# Fitting a helical minibinder to an acidic surface

An acidic surface poses a chemical problem: covering its carboxylates strips away water, and a binder must repay that cost with new interactions. The target here, a DUF4259 domain-containing protein from Micrococcaceae, presents such a site, formed largely by loops.

Target sequence: MSTLSEFFIADHRSAVAHAKALDARTAPPAQLPRLEVPDLTDLDVEILAELAAKTVHATGTECELGLVDIELDTLFVVPEAVSAVFAELKDLEDQEEVAVLAADWARTEEMATTAEVTEPLVRALSELASGADEDAMINLYFWAE

Starting minibinder: KSFNEKLIRAIKEYAYRILRELEAKGLDKNSAVAKIARSALKYADDFAKLGALDEESKEELLSTLRFLRRLYYYLKAN

A model of the two together, with the target as the first chain:
């Protein structure tokens, strides 16, 4: 039995409204760019962020997610530096590095899965993260039930 | 089954984060918050031994995880 989790792109107000609808299991008020991913926690995402930062040579990136609102304990914001790292993966000259990253993430004790599962997710996340735009105050968010 | 194990590990990680944050801020290691974090570690270990996979077990683990995360982020901000 899997659990619900997803990434999405939004401004702050839209992100909160989206997360509240997801918490309530109701239709979100707007259609946002999103990636449904079962069985993830915020800690799984932080591990991926650390591995991705190493892959793009940005070691030292602060990879801890932010809790958007303490009263809304399911919604996280991905720090701008982390979303930029994710977005860069699709643009790497050597795409085998992305395959290696996905396999490394799959083998972590936390994920305990296969690269067959993680590689398409990492690639889709890289595409989604490209929609983040700091100047427009549009972020990558993570929601988990 | 593997998701519940993931939740158990997440509970333990957040309990450790709470304890580390208390120590970093010089706060009382016998405070109610510290006792909650240590109880959560024992709870996680006991739950791992039982191996419960049903929906009620998942909801209890999620509820516990969310509580510890809120506590951690509260401490971090203050």
């Amino acid at each position: 039995m899997s659990t619900l989790s997803e990434f999405f792109i939004a401004d702050h107000r839209s992100a909160v409204a989206h997360a509240k609808a997801l918490d309530a299991r109701t239709a979100p008020p707007a259609q946002l760019p999103r990636l449904e991913v079962p069985d993830l926690t915020d800690l799984d995402v932080e591990i991926l962020a650390e591995l991705a930062a190493k892959t793009v040579h940005a070691t030292g990136t602060e990879c801890e997610l932010g809790l958007v609102d303490i009263e809304l304990d399911t919604l996280f914001v991905v720090p701008e530096a982390v979303s930029a790292v994710f977005a860069e993966l699709k643009d790497l000259e050597d795409q085998e590095e992305v395959a290696v990253l996905a396999a490394d993430w799959a083998r972590t004790e936390e994920m305990a899965t296969t690269a067959e599962v993680t590689e398409p997710l990492v690639r889709a996340l890289s595409e989604l993260a490209s929609g983040a735009d700091e100047d427009a105050m549009i972020n990558l968010y993570f929601w988990a039930e | 089954k593997s998701f519940n194990e993931k939740l158990i590990r997440a509970i333990k990680e957040y309990a450790y984060r709470i304890l580390r944050e208390l120590e970093a801020k010089g706060l009382d290691k016998n405070s109610a918050v510290a006792k909650i974090a240590r109880s959560a570690l024992k709870y996680a270990d006991d739950f791992a031994k039982l191996g419960a996979l049903d929906e009620e077990s998942k909801e209890e683990l999620l509820s516990t995880l969310r509580f510890l995360r809120r506590l951690y982020y509260y401490l971090k901000a203050n």

All structures and binding outcomes here are computed predictions, not laboratory measurements. The binder meets the target through helices 1 and 3. Each candidate is compared with the baseline, the best design so far, and mutations always belong to the binder.

## The charged faces of helices 1 and 3

Our calculations indicate that R to V at position 17, with R to K at positions 69 and 70, strongly disfavors complex formation. In the baseline, these arginines form salt bridges with target E46, D42 and D73, respectively. Valine removes a charge, while lysine keeps it but offers fewer hydrogen bonds. The candidate cannot be placed reliably on the target, so the cause stays open.

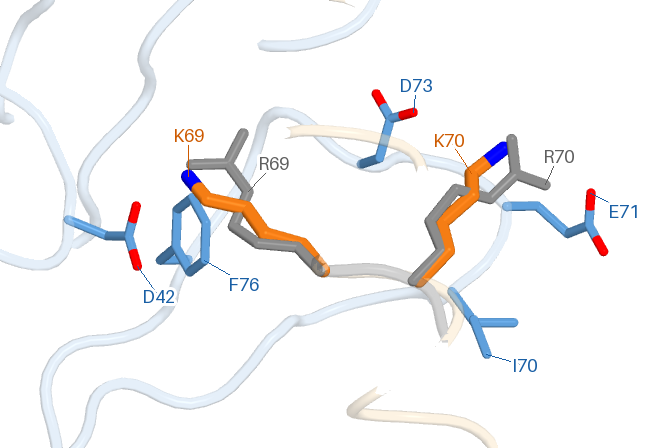
R to K at positions 69 and 70, overlaid on the baseline pose near target D42 and D73, with old side chains gray, new ones orange and target residues blue. Here and below, any dashes link polar atoms that lie close in one sampled model; only those that persist from model to model count as bonds in the text.

The predicted verdict on E to V at position 55, R to T at 70 and Y to N at 73 is a setback. Valine still touches target M1, but threonine loses the salt bridge to target D73. Asparagine, shorter than tyrosine, loses the hydrogen bond to the backbone of target L65. Either loss may matter, and the starting design stays.

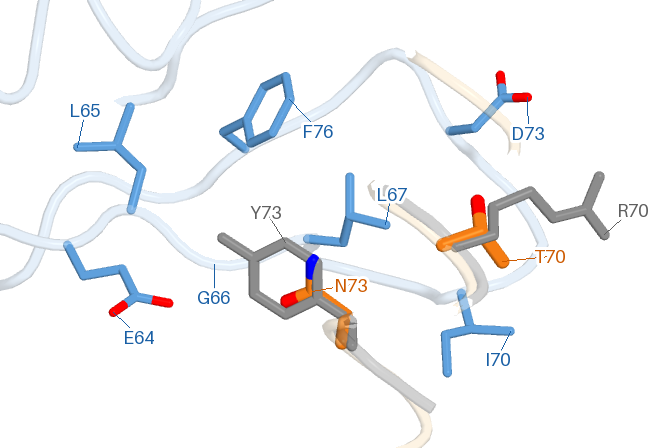
Y to N at position 73 and R to T at 70, near target L65, L67, I70 and D73.

On this prediction, F to M at position 3, R to L at 9 and E to A at 13 would make binding much stronger. Methionine keeps contact with target T3 and D39 but leaves T41. Leucine rests against target E109 without arginine's hydrogen bond, and alanine only grazes target L43.

Nearby, binder K1 gains a backbone hydrogen bond with target A112, and binder K6 switches its hydrogen bond from the backbone of target D39 to that of E110. This rearrangement may help, as may removing a glutamate from beside an acidic surface. All three mutations enter the baseline.

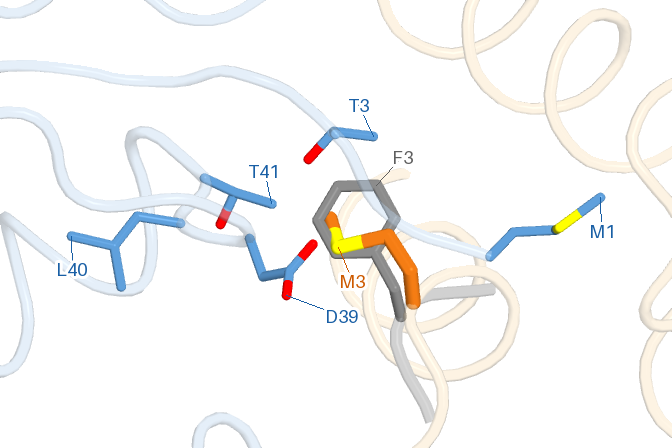
F to M at position 3, near target T3, D39 and T41.

Where R to I at position 69, R to Y at 70 and K to R at 76 are made, predicted affinity falls sharply. Position 76 keeps its salt bridge with target E64. Isoleucine meets target L67 and F76, and tyrosine meets target I70, but these contacts apparently cannot replace the bridges to target D42 and D73.

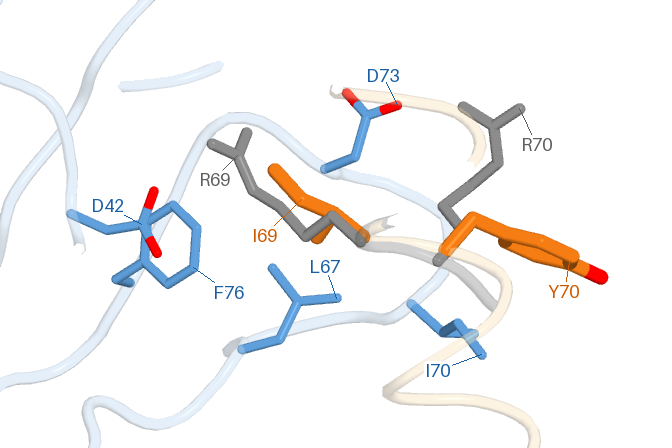
R to I at position 69 and R to Y at 70, near target D42, I70, D73 and F76.

Incorporating D to G at position 54, L to R at 62 and Y to Q at 73 is expected to reduce affinity. Glycine gives up a marginal contact with target M1, while arginine adds hydrogen bonds to target T3 and E145. Glutamine, like asparagine earlier, misses the backbone of target L65, suggesting that tyrosine's reach is useful.

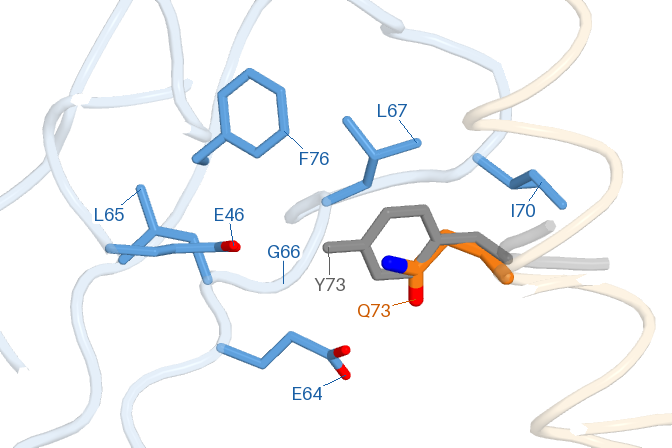
Y to Q at position 73, near target L65, L67 and I70.

Calculations indicate that K to R at position 6, L to T at 7 and R to D at 69 weigh heavily against binding. In the baseline, binder K6 pairs with target D44, and binder L7 brushes target T41. No dependable pose emerges, but an aspartate at 69 would plausibly repel target D42.

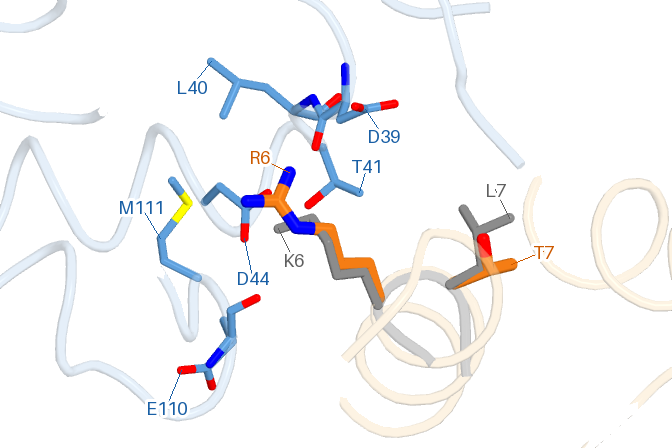
K to R at position 6 and L to T at 7, overlaid on the baseline pose near target T41, D44 and E110.

## The target's N terminus and acidic loops

For A to E at position 32, L to D at 53 and K to L at 58, the computed result is an improvement. Position 32 makes no lasting target contact, and position 53 only skims target M1. Leucine at 58 loses a hydrogen bond to the backbone of target S2 but still lies against M1 and T3, where an uncharged side chain may be cheaper to bury. This candidate becomes the baseline.

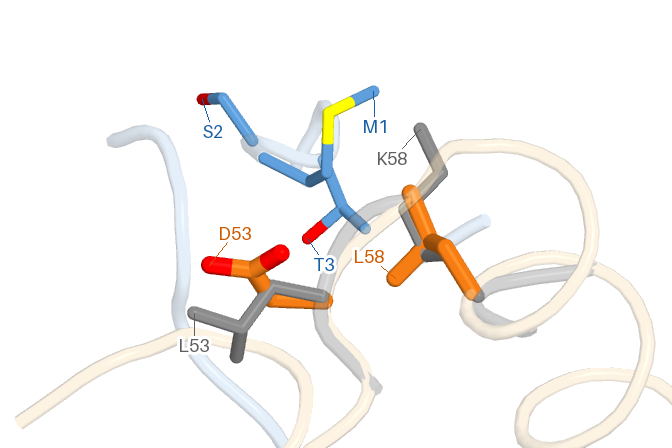
K to L at position 58 and L to D at 53, near target M1, S2 and T3.

As modelled, L to F at position 9, R to N at 17 and Y to D at 72 would make binding much weaker. The original residues respectively lie against target E109 and E110, pair with E46, and hydrogen-bond to E64. The new pose is uncertain, but losing a positive charge and adding a negative one probably suits this surface poorly.

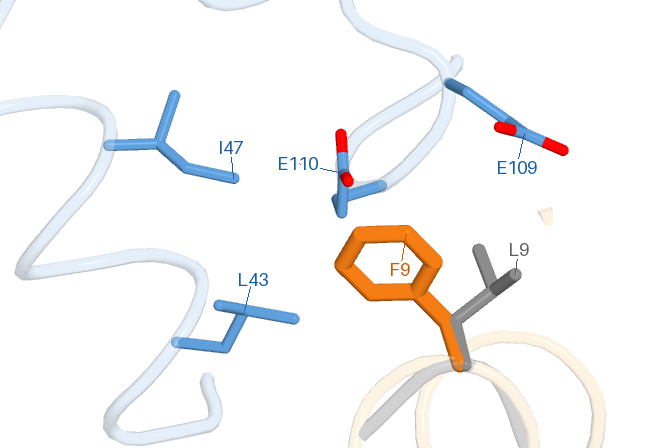
L to F at position 9, overlaid on the baseline pose near target L43, E109 and E110.

## Around target D42 and D73

Where K to H at position 1, L to V at 58 and R to H at 69 are made, modelled affinity drops. Binder H1 loses the hydrogen bonds to target E109 and A112, and the shorter valine loses target T3. Binder H69 still hydrogen-bonds to target D42 and D73, but histidine is mostly neutral and the salt bridge disappears.

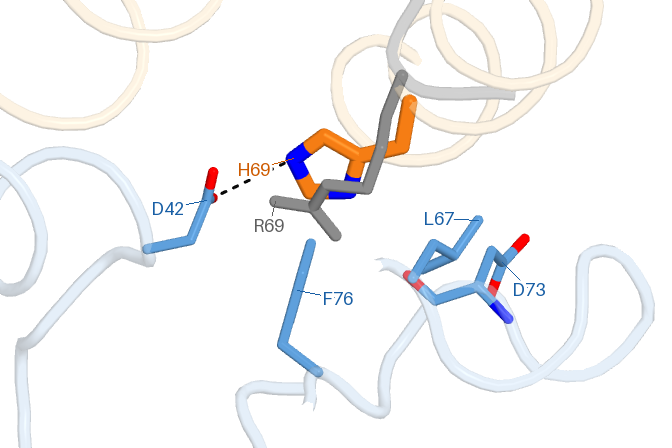
R to H at position 69, near target D42, D73 and F76.

Introducing L to M at position 9, E to Q at 55 and R to N at 69 is predicted to lower affinity. The first two mutations preserve their contacts. Asparagine scarcely reaches target D42, D73 and F76, which points to a need for arginine's length and charge.

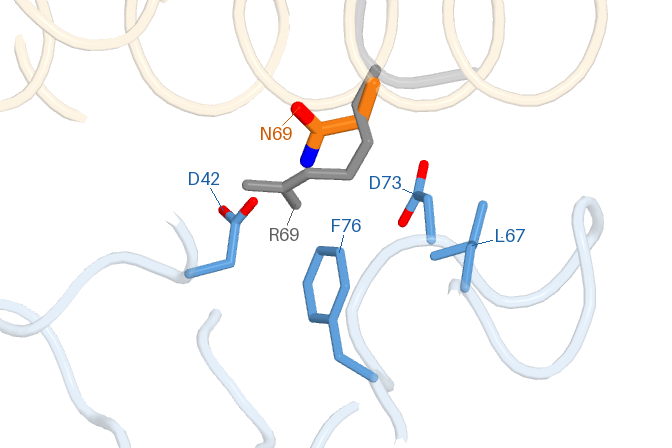
R to N at position 69, near target D42, D73 and F76.

Our calculations find K to R at position 1, D to N at 54 and R to F at 70 roughly neutral toward complex formation. Binder R1 keeps lysine's hydrogen bonds, and position 54 remains peripheral. Phenylalanine retains contact with target I70 but loses the bridge to D73, while binder R17 gains one with target E64. The charge at 70 thus seems dispensable in this combination. The baseline is unchanged.

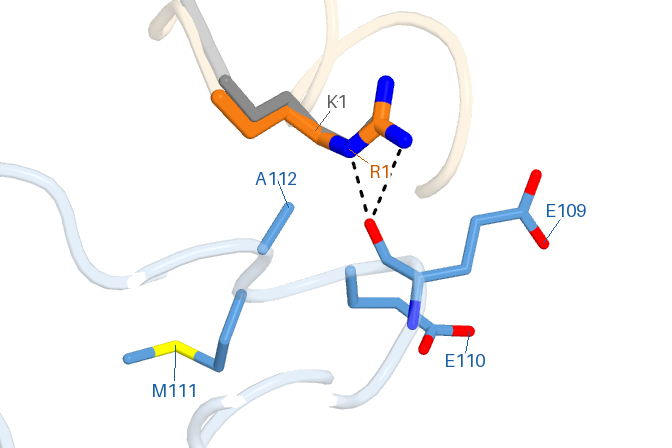
K to R at position 1, near target E109, E110 and A112.

The predicted verdict on M to F at position 3, K to G at 6 and Y to H at 73 is a large setback. Phenylalanine adds contacts with target L40 and T41, but histidine loses the hydrogen bond to target L65. Glycine removes the salt bridge to target D44 and may also loosen helix 1.

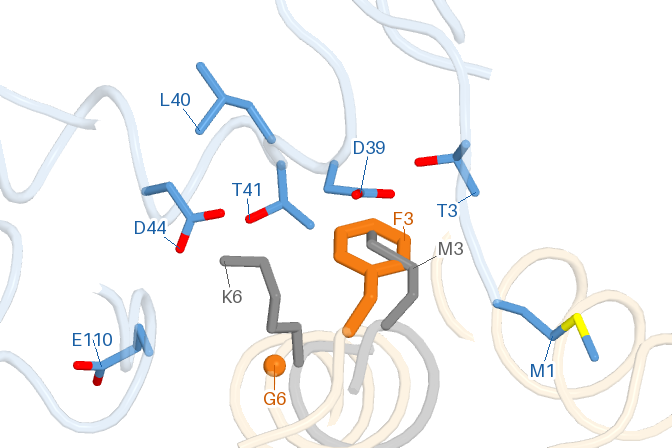
M to F at position 3 and K to G at 6, near target D39, T41, D44 and E110.

On this prediction, K to R at position 1, D to I at 54 and R to W at 69 would greatly weaken binding. Binder R1 loses target A112 this time, and isoleucine makes no stable contact. Tryptophan leaves arginine's partners for target E64, suggesting that its bulky, neutral ring fits poorly between target D42 and F76.

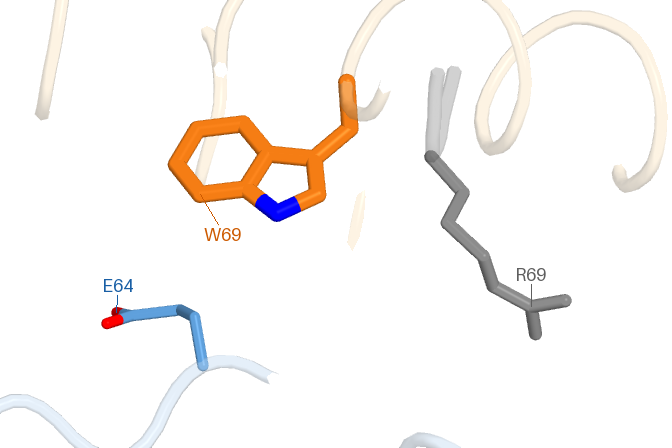
R to W at position 69, near target E64, with the baseline binder overlaid on the new pose.

## Around target T3, T41 and I70

With M to L at position 3, R to Q at 70 and Y to D at 74, computed affinity falls steeply. Leucine trades target D39 for S2, and glutamine hydrogen-bonds to the backbone of target I70 instead of pairing with D73. Aspartate largely uncovers target I70 and adds a negative charge, both plausible costs.

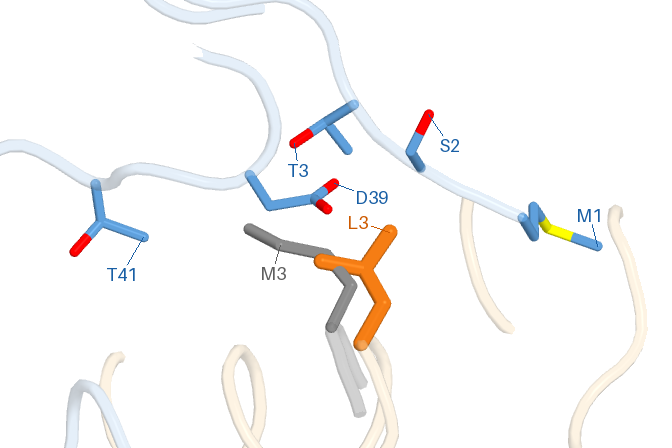
M to L at position 3, near target S2, T3 and D39.

Incorporating A to L at position 10, D to K at 53 and L to K at 58 is expected to cut affinity substantially. Binder L10 packs against target T41, D42 and L43. However, binder K53 has no lasting contact, K58 only brushes the target's first residues, and binder L62 loses target T3. A looser hold on the target's N terminus may outweigh the added packing.

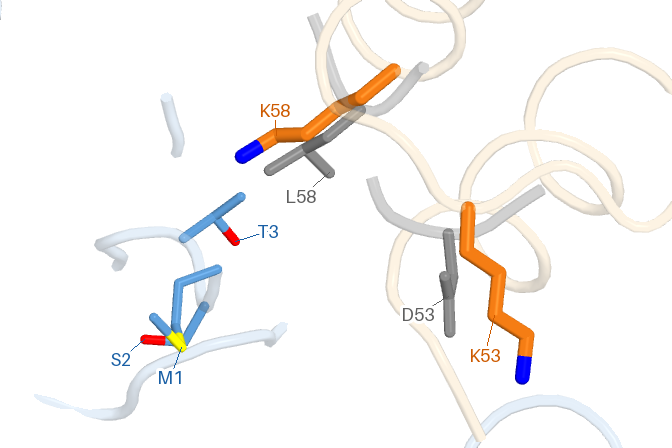
L to K at position 58 and D to K at 53, near target M1, S2 and T3.

Calculations indicate that M to L at position 3, L to K at 9 and K to Y at 76 strongly disfavor the complex. Leucine keeps methionine's partners and adds target S2. Lysine gains a salt bridge with target E109 but gives up the packing there, and tyrosine loses the bridge to target E64. A new charge pair apparently need not repay what is lost.

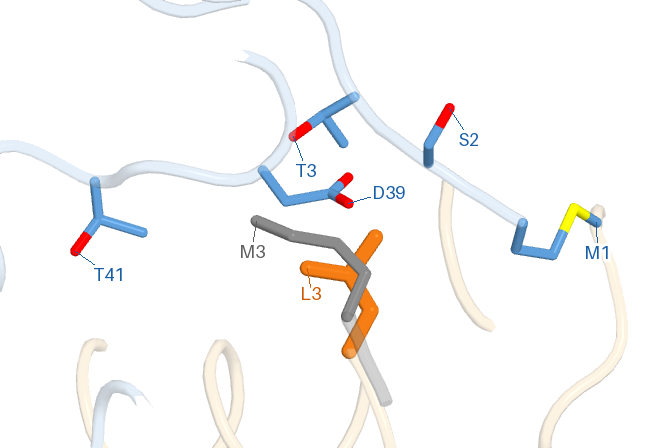
M to L at position 3, near target S2, T3 and D39.

For Y to A at position 14, R to A at 66 and Y to F at 72, the modelled result is a major setback. The mutations remove hydrogen bonds to target D42, the E145 backbone and E64, respectively. Positions 66 and 72 still touch the target, so packing alone seems a poor substitute for these polar groups taken together.

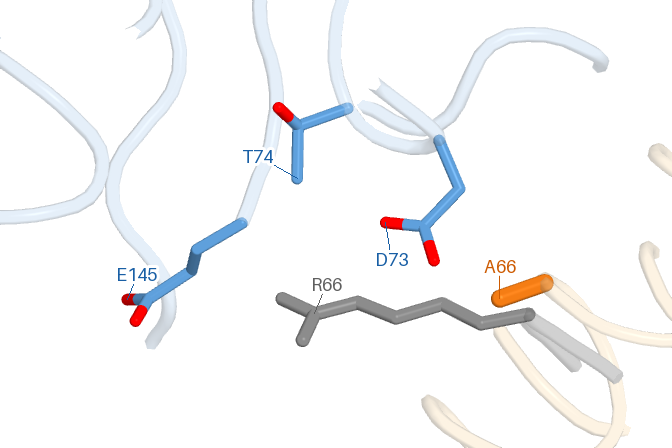
R to A at position 66, near target D73, T74 and E145.

As predicted here, M to S at position 3, E to D at 55 and R to N at 70 would make binding far weaker. Aspartate still meets target M1. Serine replaces methionine's packing with hydrogen bonds to target M1 and D39, and asparagine reduces the bridge with target D73 to a hydrogen bond. Such bonds compete with water and may return little.

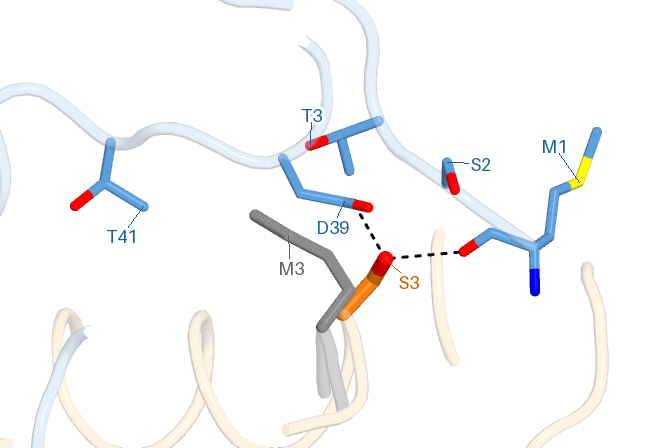
M to S at position 3, near target M1, T3 and D39.

Where A to L at positions 10 and 52 and L to A at 65 are made, predicted affinity climbs. Position 10 goes from grazing target L43 to resting on T41, while neither 52 nor 65 holds a target contact. Binder R66 leaves target E145 for a salt bridge with D73, and binder Y73 gains target F76. Leucine at 10 also appears in an earlier, much poorer candidate, so its effect cannot be separated from its companions. All three mutations are kept.

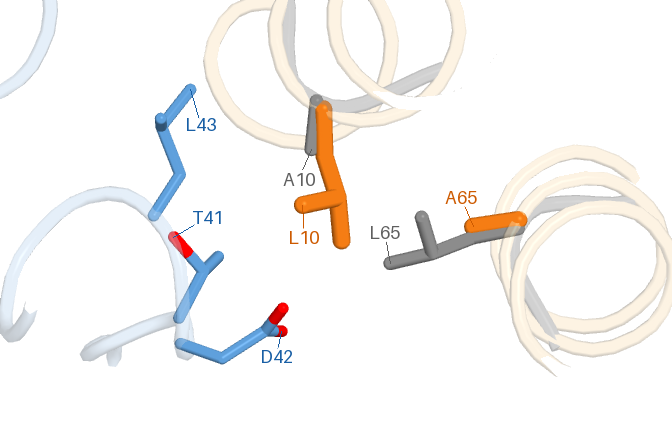
A to L at position 10 and L to A at 65, with target T41, D42 and L43.

## The whole interface

This candidate is the best overall, with a confidently modelled interface and much better predicted binding than the start. Its new residues are M3, L9, L10, A13, E32, L52, D53, L58 and A65.

Final sequence: KSMNEKLILLIKAYAYRILRELEAKGLDKNSEVAKIARSALKYADDFAKLGLDDEESLEELLSTARFLRRLYYYLKAN

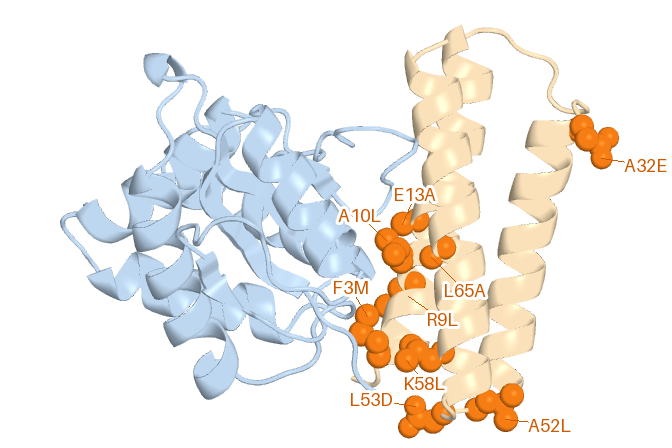
The final complex, with the target pale blue, the binder pale orange and side chains that differ from the start as orange spheres.

The predictions favor positive charges placed against particular carboxylates: binder K6, R17, R69 and K76 against target D44, E46, D42 and E64, respectively, and binder R66 and R70 against target D73. Arginine at 69 has the most consistent support, since every candidate replacing it fares worse, whereas position 70 accepts phenylalanine in one combination. Tyrosines suit positions 14, 72 and 73, where they hydrogen-bond to the target, and position 74, which covers target I70.

Around this polar center, the predictions favor nonpolar residues: methionine at 3, leucine at 9, 10 and 58, and alanine at 13. Lysine or arginine at position 1 can hold the target loop around A112. Because the mutations come in groups, these preferences remain inferences. The patterns to avoid are new acids at 69, 72 or 74, shorter replacements for the tyrosines, and trading nonpolar packing for an isolated polar contact.